Researcher: A glutamate stands out on a loop of our target, a HEAT repeat domain-containing protein from Clostridia, near helices bearing leucines and glutamines. The binder is a nanobody, and both chains are numbered sequentially.

Target: MEREELLEKLRKKDPAESYAAQVYEEHILLTDLLDILETEKTAAKYMAEKIVRYISEDRPQLLYPCFDRLFALLDSDNAFIRLGVILSVPNLLELDSQTERKWENCAGRYLRLLDTDDIAVFGNVVQSVPRILKAYPEAADTVLPRLLETDSHNFYRKQELSPECRNVAVGHVIDCFSVLLCLPGYQEKMIAFAERNRDNERKQVR

Starting nanobody: QVQLQESGGGLVQAGGSLRLSCAASGSISSSNLVGWYRQAPGKQREFVAISVGGYIKYAGSVKGRFTISRDNAKNTVYLQMNSLEPEDTAVYYCNVRTSSGTYWGQGTQVTVSA

This is the structural model for those sequences.
Amino acid sequence: MEREELLEKLRKKDPAESYAAQVYEEHILLTDLLDILETEKTAAKYMAEKIVRYISEDRPQLLYPCFDRLFALLDSDNAFIRLGVILSVPNLLELDSQTERKWENCAGRYLRLLDTDDIAVFGNVVQSVPRILKAYPEAADTVLPRLLETDSHNFYRKQELSPECRNVAVGHVIDCFSVLLCLPGYQEKMIAFAERNRDNERKQVR
Amino acid sequence: QVQLQESGGGLVQAGGSLRLSCAASGSISSSNLVGWYRQAPGKQREFVAISVGGYIKYAGSVKGRFTISRDNAKNTVYLQMNSLEPEDTAVYYCNVRTSSGTYWGQGTQVTVSA
């Protein structure tokens, strides 16, 4: 399919599932979507990101050959593309851990995103932690200590300190810990974190 | 829901060749990943080859000697193994990954004698 024909189809903003079905019939379209994510300046790239993220959830094995291209988009100059890719990359890790283990060479770059003071970035990384630890349980000793410090980490919105963003970040960590209930060596610490932050959500209700 | 049956293993002298086959009970499409893994005694199962959507990747230890292929019309996956070495001795497993799950065969023994 020619690039301009694809861009015209994407402007219709059909459901991501409909576009994914076309990719499943014609796999070159996946490469075309990645080209759009890397180079396109128009809003069509946002639809392309939604489609790629859907495929990462529905048929990650089809996206896996593009692991390095997808990972490189963490450096996209577009904040929304970066945020989506943070969610998509972890969907490839189960297969990766059983095959090429590419994550071992790039995990540090991904996990340093936990040091961000941007709540949207932090939330998407934390949301991905259960999938990361399922594939690479050894990352727990890097990830969990950082998450346990979240209630003492500063977050910013428009370059101003935001206690509200910290409260949201703590909520994300509590949700993450509820999924990770059985990790050896960290269960007591996760429970203690949740207990000392129990009143946090009450303050957000104002 | 997908059953996989490997065949073609056996005993072969170093430098020899074998061709493994994996018959699937259900349809295999080009969007499904097919692969071969192996497990030597006392070792963890390791990646040998995968194929999905025209992408093919081999473990470094077998690159240039082994070739994965598939015939989707026959629901069959192949592994051509040339220039076999004693270190290739293992149980070889067929693997198929679909949106509904990951499926494994029972394995076929390959033994390479010096």
């Amino acid at each position: 399919m020619e690039r301009e024909e694809l861009l015209e189809k994407l402007r219709k903003k059909d459901p991501a599932e409909s576009y994914a079905a076309q990719v499943y019939e014609e796999h070159i379209l996946l490469t075309d979507l990645l080209d759009i994510l890397e180079t396109e300046k128009t809003a069509a790239k946002y639809m392309a990101e939604k489609i790629v993220r859907y495929i990462s959830e529905d048929r990650p094995q089809l996206l896996y050959p593009c692991f390095d291209r997808l990972f490189a988009l963490l450096d996209s100059d577009n904040a929304f593309i970066r945020l989506g890719v943070i969610l998509s990359v972890p969907n490839l890790l189960e297969l990766d851990s059983q095959t090429e283990r590419k994550w071992e060479n790039c995990a540090g770059r991904y996990l340093r995103l936990l040091d961000t003071d941007d709540i949207a970035v932090f939330g998407n990384v934390v949301q991905s932690v259960p999938r990361i630890l399922k594939a690479y349980p050894e990352a727990a000793d890097t990830v969990l200590p950082r998450l346990l410090e979240t209630d003492s980490h500063n977050f910013y919105r428009k370059q101003e300190l935001s206690p509200e963003c910290r409260n949201v970040a703590v909520g994300h960590v509590i949700d993450c810990f509820s999924v990770l209930l059985c990790l050896p060596g960290y269960q007591e610490k996760m429970i203690a974190f949740a207990e000392r932050n129990r009143d946090n959500e009450r303050k957000q209700v104002r | 829901q997908v059953q996989l049956q490997e065949s073609g293993g056996g005993l072969v002298q170093a430098g020899g060749s074998l061709r493994l086959s994996c018959a699937a009970s259900g349809s295999i499409s080009s969007s499904n990943l097919v692969g071969w893994y192996r497990q030597a005694p006392g070792k963890q199962r390791e990646f040998v080859a995968i194929s999905v959507g025209g992408y093919i990747k081999y473990a470094g230890s077998v690159k240039g000697r082994f070739t994965i292929s598939r015939d989707n019309a026959k629901n069959t996956v192949y592994l051509q193994m040339n220039s076999l070495e004693p270190e290739d001795t293992a149980v070889y497993y067929c693997n198929v990954r679909t949106s509904s799950g990951t499926y494994w065969g029972q394995g076929t023994q390959v033994t390479v004698s010096a």

Modeller: All structures and effects on binding here are computed, not measured. Each round is compared with the parent, the best design so far.

Researcher: The first round combines K57H and R97N. The binder's K57, in CDR2, forms a salt bridge with target E100. Its R97, in CDR3, lies against target L95 and hydrogen-bonds to Q98 and, through a backbone contact, Q61.

Modeller: Predicted binding is much weaker, with no reliable pose. Both replacements give up reach and charge, but their effects can't be separated.

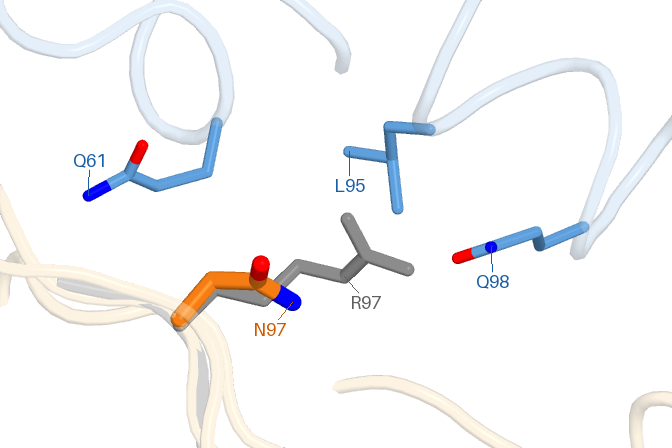
R97N overlaid on the parent's pose near target Q61, L95 and Q98, with the old side chain gray, the new one orange and target residues blue. These views use one predicted model apiece and draw its polar contacts as dashes; the discussion ignores those that don't recur across predictions.

Researcher: What about R97I alone, at that contact with target Q61, L95 and Q98?

Modeller: It comes out far behind in the prediction, without a dependable pose. Isoleucine is hydrophobic enough for L95, but its side chain cannot hydrogen-bond to Q98, which may be the problem.

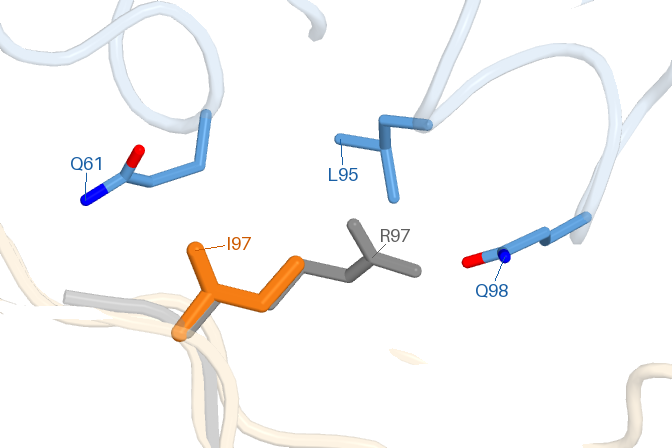
R97I overlaid on the parent's pose near target Q61, L95 and Q98.

Researcher: Next are L33Y in CDR1 and V52F in CDR2. The leucine rests on target Q61 and L95, the valine on Q61, L62 and P65.

Modeller: The predicted effect is strongly negative, and the placement is uncertain. Two aromatic rings may crowd a surface that accommodates smaller aliphatic groups, though either could be responsible.

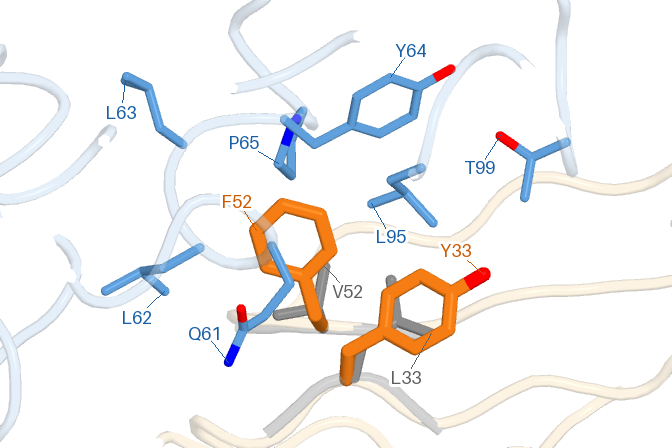
L33Y and V52F overlaid on the parent's pose near target Q61, L62, P65 and L95.

Researcher: And V52T with K57D? The valine meets target Q61, L62 and P65, and the lysine pairs with E100.

Modeller: That scores far below the parent, with no trustworthy pose. Threonine brings a hydroxyl to a largely nonpolar contact, and aspartate could repel E100. Neither is tested alone.

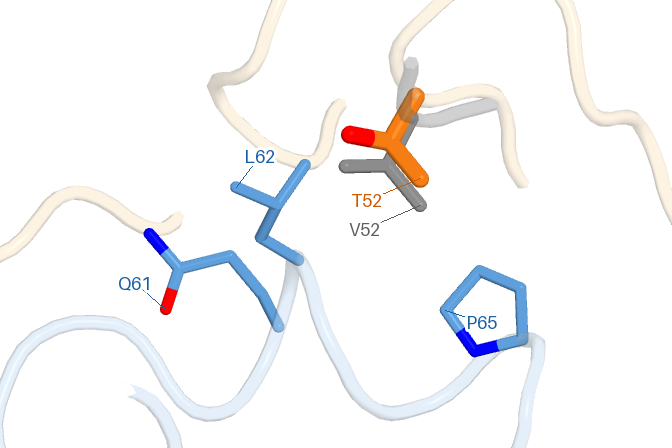
V52T overlaid on the parent's pose near target Q61, L62 and P65.

Researcher: Now Y55M with R97I. The binder's Y55, in CDR2, covers target P65 and hydrogen-bonds to E100, while R97 engages Q61, L95 and Q98.

Modeller: Predicted binding is far weaker, and the pose is unresolved. R97I does that by itself, so we learn little about methionine.

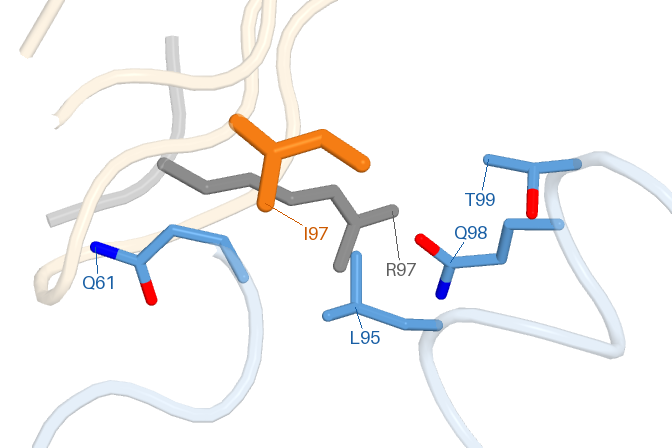
R97I beside target Q61, L95, Q98 and T99.

Researcher: What does T102N do? This CDR3 threonine has no consistent contact with the target.

Modeller: It comes out ahead in the prediction, and the variant becomes the parent. The asparagine only grazes target Q98. Its amide may suit that polar edge, but so faint a contact hardly explains the gain.

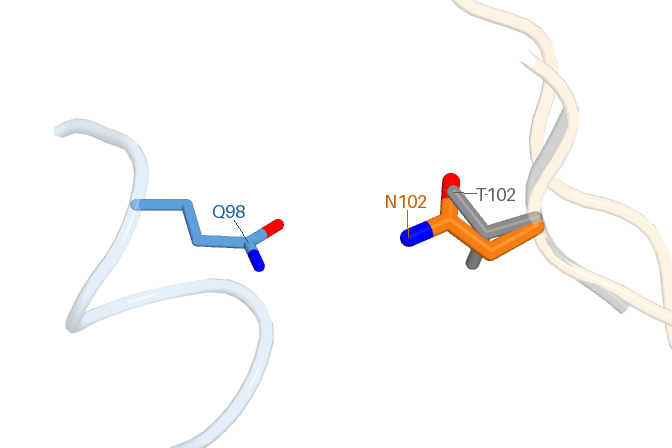
T102N beside target Q98.

Researcher: How about R97K, where the arginine meets target Q61, L95 and Q98?

Modeller: The predicted effect is strongly negative, with no convincing pose. Lysine keeps the charge, so charge alone seems insufficient. Arginine's longer reach and flat guanidinium group, with several hydrogen-bond donors, probably matter.

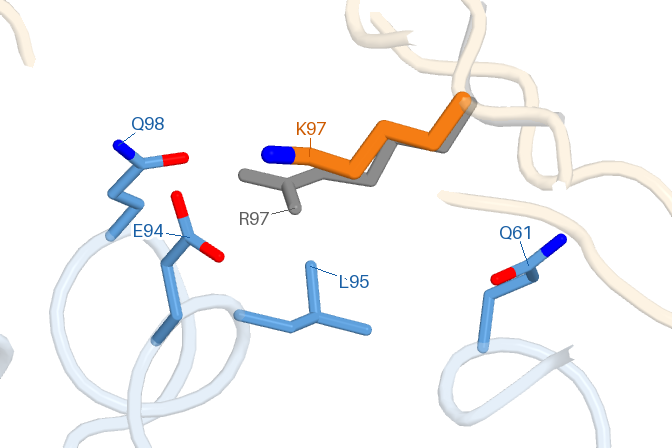
R97K overlaid on the parent's pose near target Q61, E94, L95 and Q98.

Researcher: Then S100N, in CDR3, where the serine makes no lasting target contact.

Modeller: Predicted binding is essentially unchanged, so the parent stays. The asparagine finds no steady partner either, presumably because it lies away from the target.

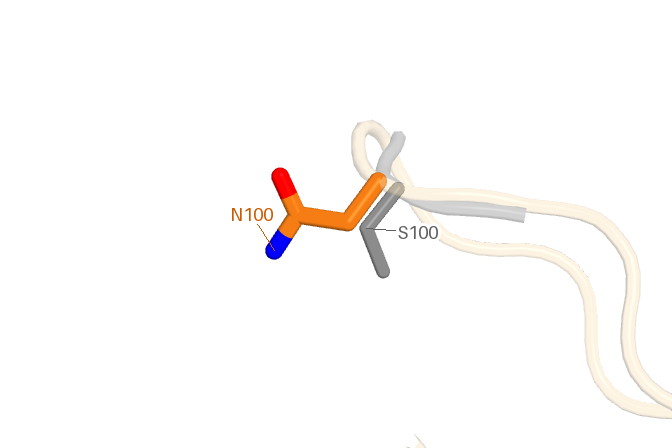
S100N, with no target residue close enough to draw.

Researcher: What about N32D with R97I? The CDR1 asparagine just brushes target Q61, and the arginine contacts Q61, L95 and Q98.

Modeller: The pair scores far below the parent and has no reliable pose. Aspartate evidently doesn't make up for R97I, and its own effect remains unknown.

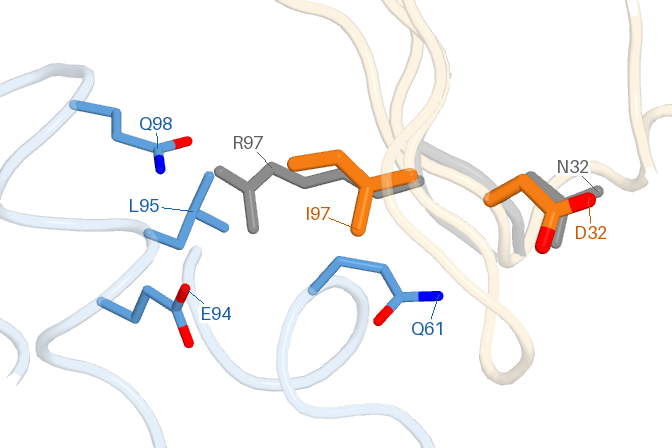
N32D and R97I with target Q61, E94, L95 and Q98.

Researcher: Next is L33F alone, replacing the leucine against target Q61 and L95.

Modeller: It falls far behind in the prediction, and its placement is doubtful. Phenylalanine is still hydrophobic, so size or shape is the likely issue, consistent with the earlier variant carrying tyrosine here.

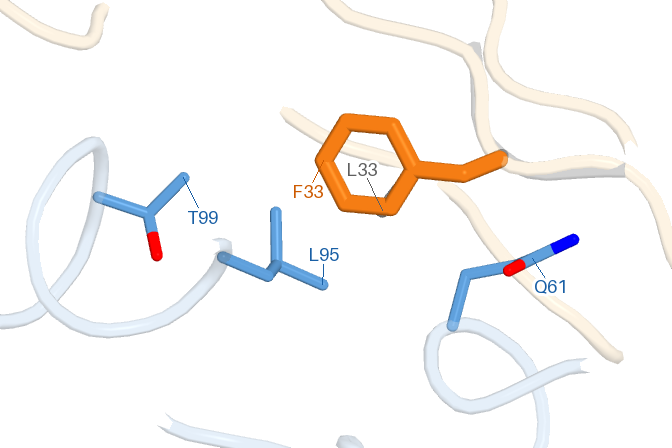
L33F overlaid on the parent's pose near target Q61, L95 and T99.

Researcher: And Y55R? The tyrosine lies on target P65 and hydrogen-bonds to E100.

Modeller: Predicted binding is much weaker, with no dependable pose. Arginine could in principle pair with E100, but it lacks the aromatic ring that probably suits the proline.

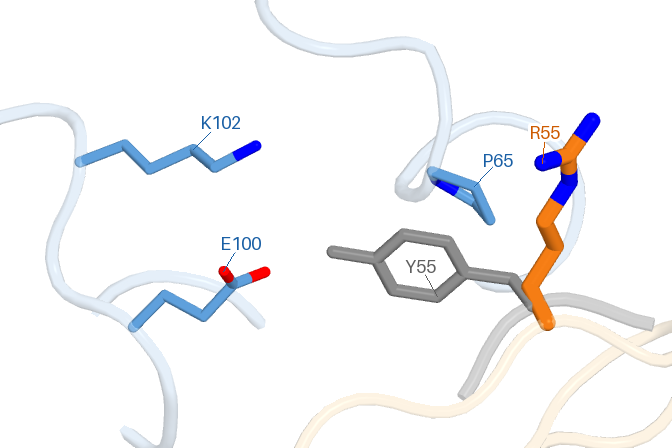
Y55R overlaid on the parent's pose near target P65, E100 and K102.

Researcher: Now K57A with S99P. The lysine has its salt bridge to target E100, and the CDR3 serine lightly touches target D58, R59 and Q61.

Modeller: The predicted effect is positive, and both edits carry forward. The alanine still touches target E100, the proline rests against R59, and the binder's Y55 gains contact with target Y64. Meanwhile, binder S31 loses its hydrogen bond to target R59, and binder Y37 and V52 lose their packing against Q98 and L62, respectively. Proline may stiffen CDR3, though neither edit can be credited alone. The salt bridge appears dispensable in this combination.

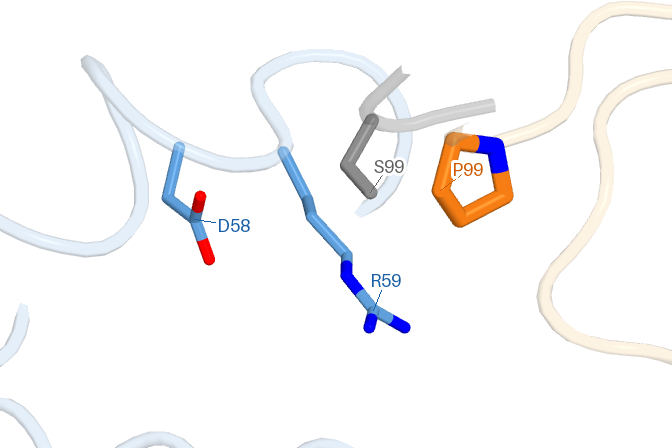
S99P beside target D58 and R59.

Researcher: What about S31T? This CDR1 serine skims target H27, R59, Q61 and L62.

Modeller: It comes out about level in the prediction and isn't kept. Threonine packs against target H27 and L62, probably helped by its extra methyl, yet closer contact brings no clear benefit.

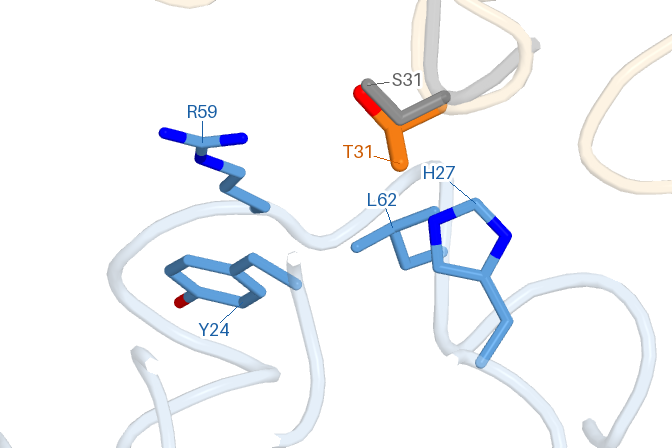
S31T among target Y24, H27, R59 and L62.

Researcher: And G53A, in CDR2, where the glycine only just reaches target H27?

Modeller: Predicted binding is stronger, making this the new parent. The alanine sits against H27, although binder F47 loses a contact with target E100. The added methyl plausibly fills a small gap, and alanine may also restrain the loop.

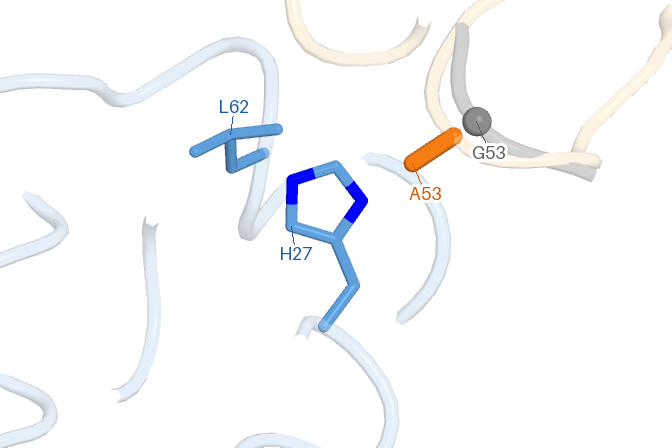
G53A beside target H27 and L62.

Researcher: How does Y55D fare? The tyrosine now lies against target Y64 and P65 and still hydrogen-bonds to E100.

Modeller: It scores far below the parent, with no credible pose. Aspartate removes the ring and puts a negative charge near E100, and both probably hurt.

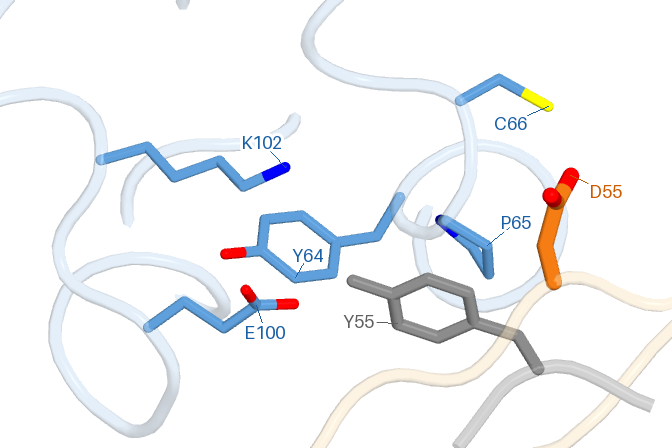
Y55D near target Y64, P65, C66, E100 and K102.

Researcher: And Y55F, at the same contact with target Y64, P65 and E100?

Modeller: Predicted binding is weaker, so the parent stands. The ring still packs against Y64 and P65, but the hydrogen bond to E100 is gone, and binder P99 loses contact with target R59. This milder loss suggests that the ring holds the pose while the hydroxyl adds to it.

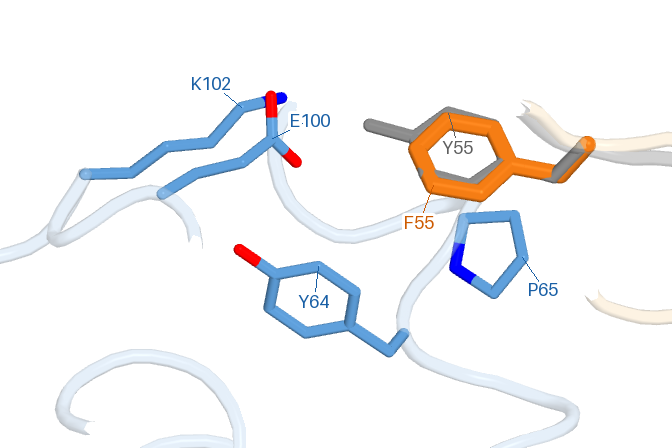
Y55F near target Y64, P65, E100 and K102.

Researcher: Which design is best overall?

Modeller: The one carrying G53A, K57A, S99P and T102N. Its predicted binding is much stronger than the starting nanobody's, and its modelled interface is confident.

Final nanobody: QVQLQESGGGLVQAGGSLRLSCAASGSISSSNLVGWYRQAPGKQREFVAISVAGYIAYAGSVKGRFTISRDNAKNTVYLQMNSLEPEDTAVYYCNVRTPSGNYWGQGTQVTVSA

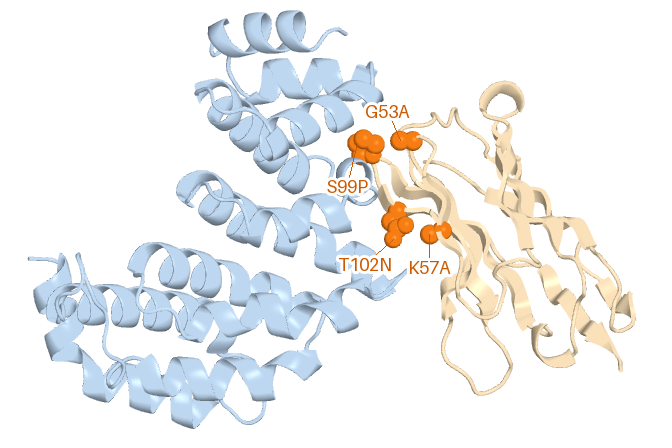
The final complex, with the target pale blue, the binder pale orange and side chains that differ from the start as orange spheres.

Researcher: So what does this target want from a binder?

Modeller: The predictions favor arginine at binder position 97, lying on target L95 and hydrogen-bonding to Q98, and tyrosine at 55, with its ring against target Y64 and P65 and its hydroxyl reaching E100. They favor leucine at 33, against target Q61 and L95. Valine at 52 fits against target Q61 and P65, though it is never varied alone. The framework contributes too, with binder Y37 hydrogen-bonding to the backbone of target Q98, and binder F47 and I50 resting on T99.

Around that core, the predictions favor small additions to the binder: alanine at 53 against target H27, asparagine at 102, and proline at 99 together with alanine at 57. They argue against aromatic bulk at 33, a charged residue at 55, and replacing R97, even with lysine.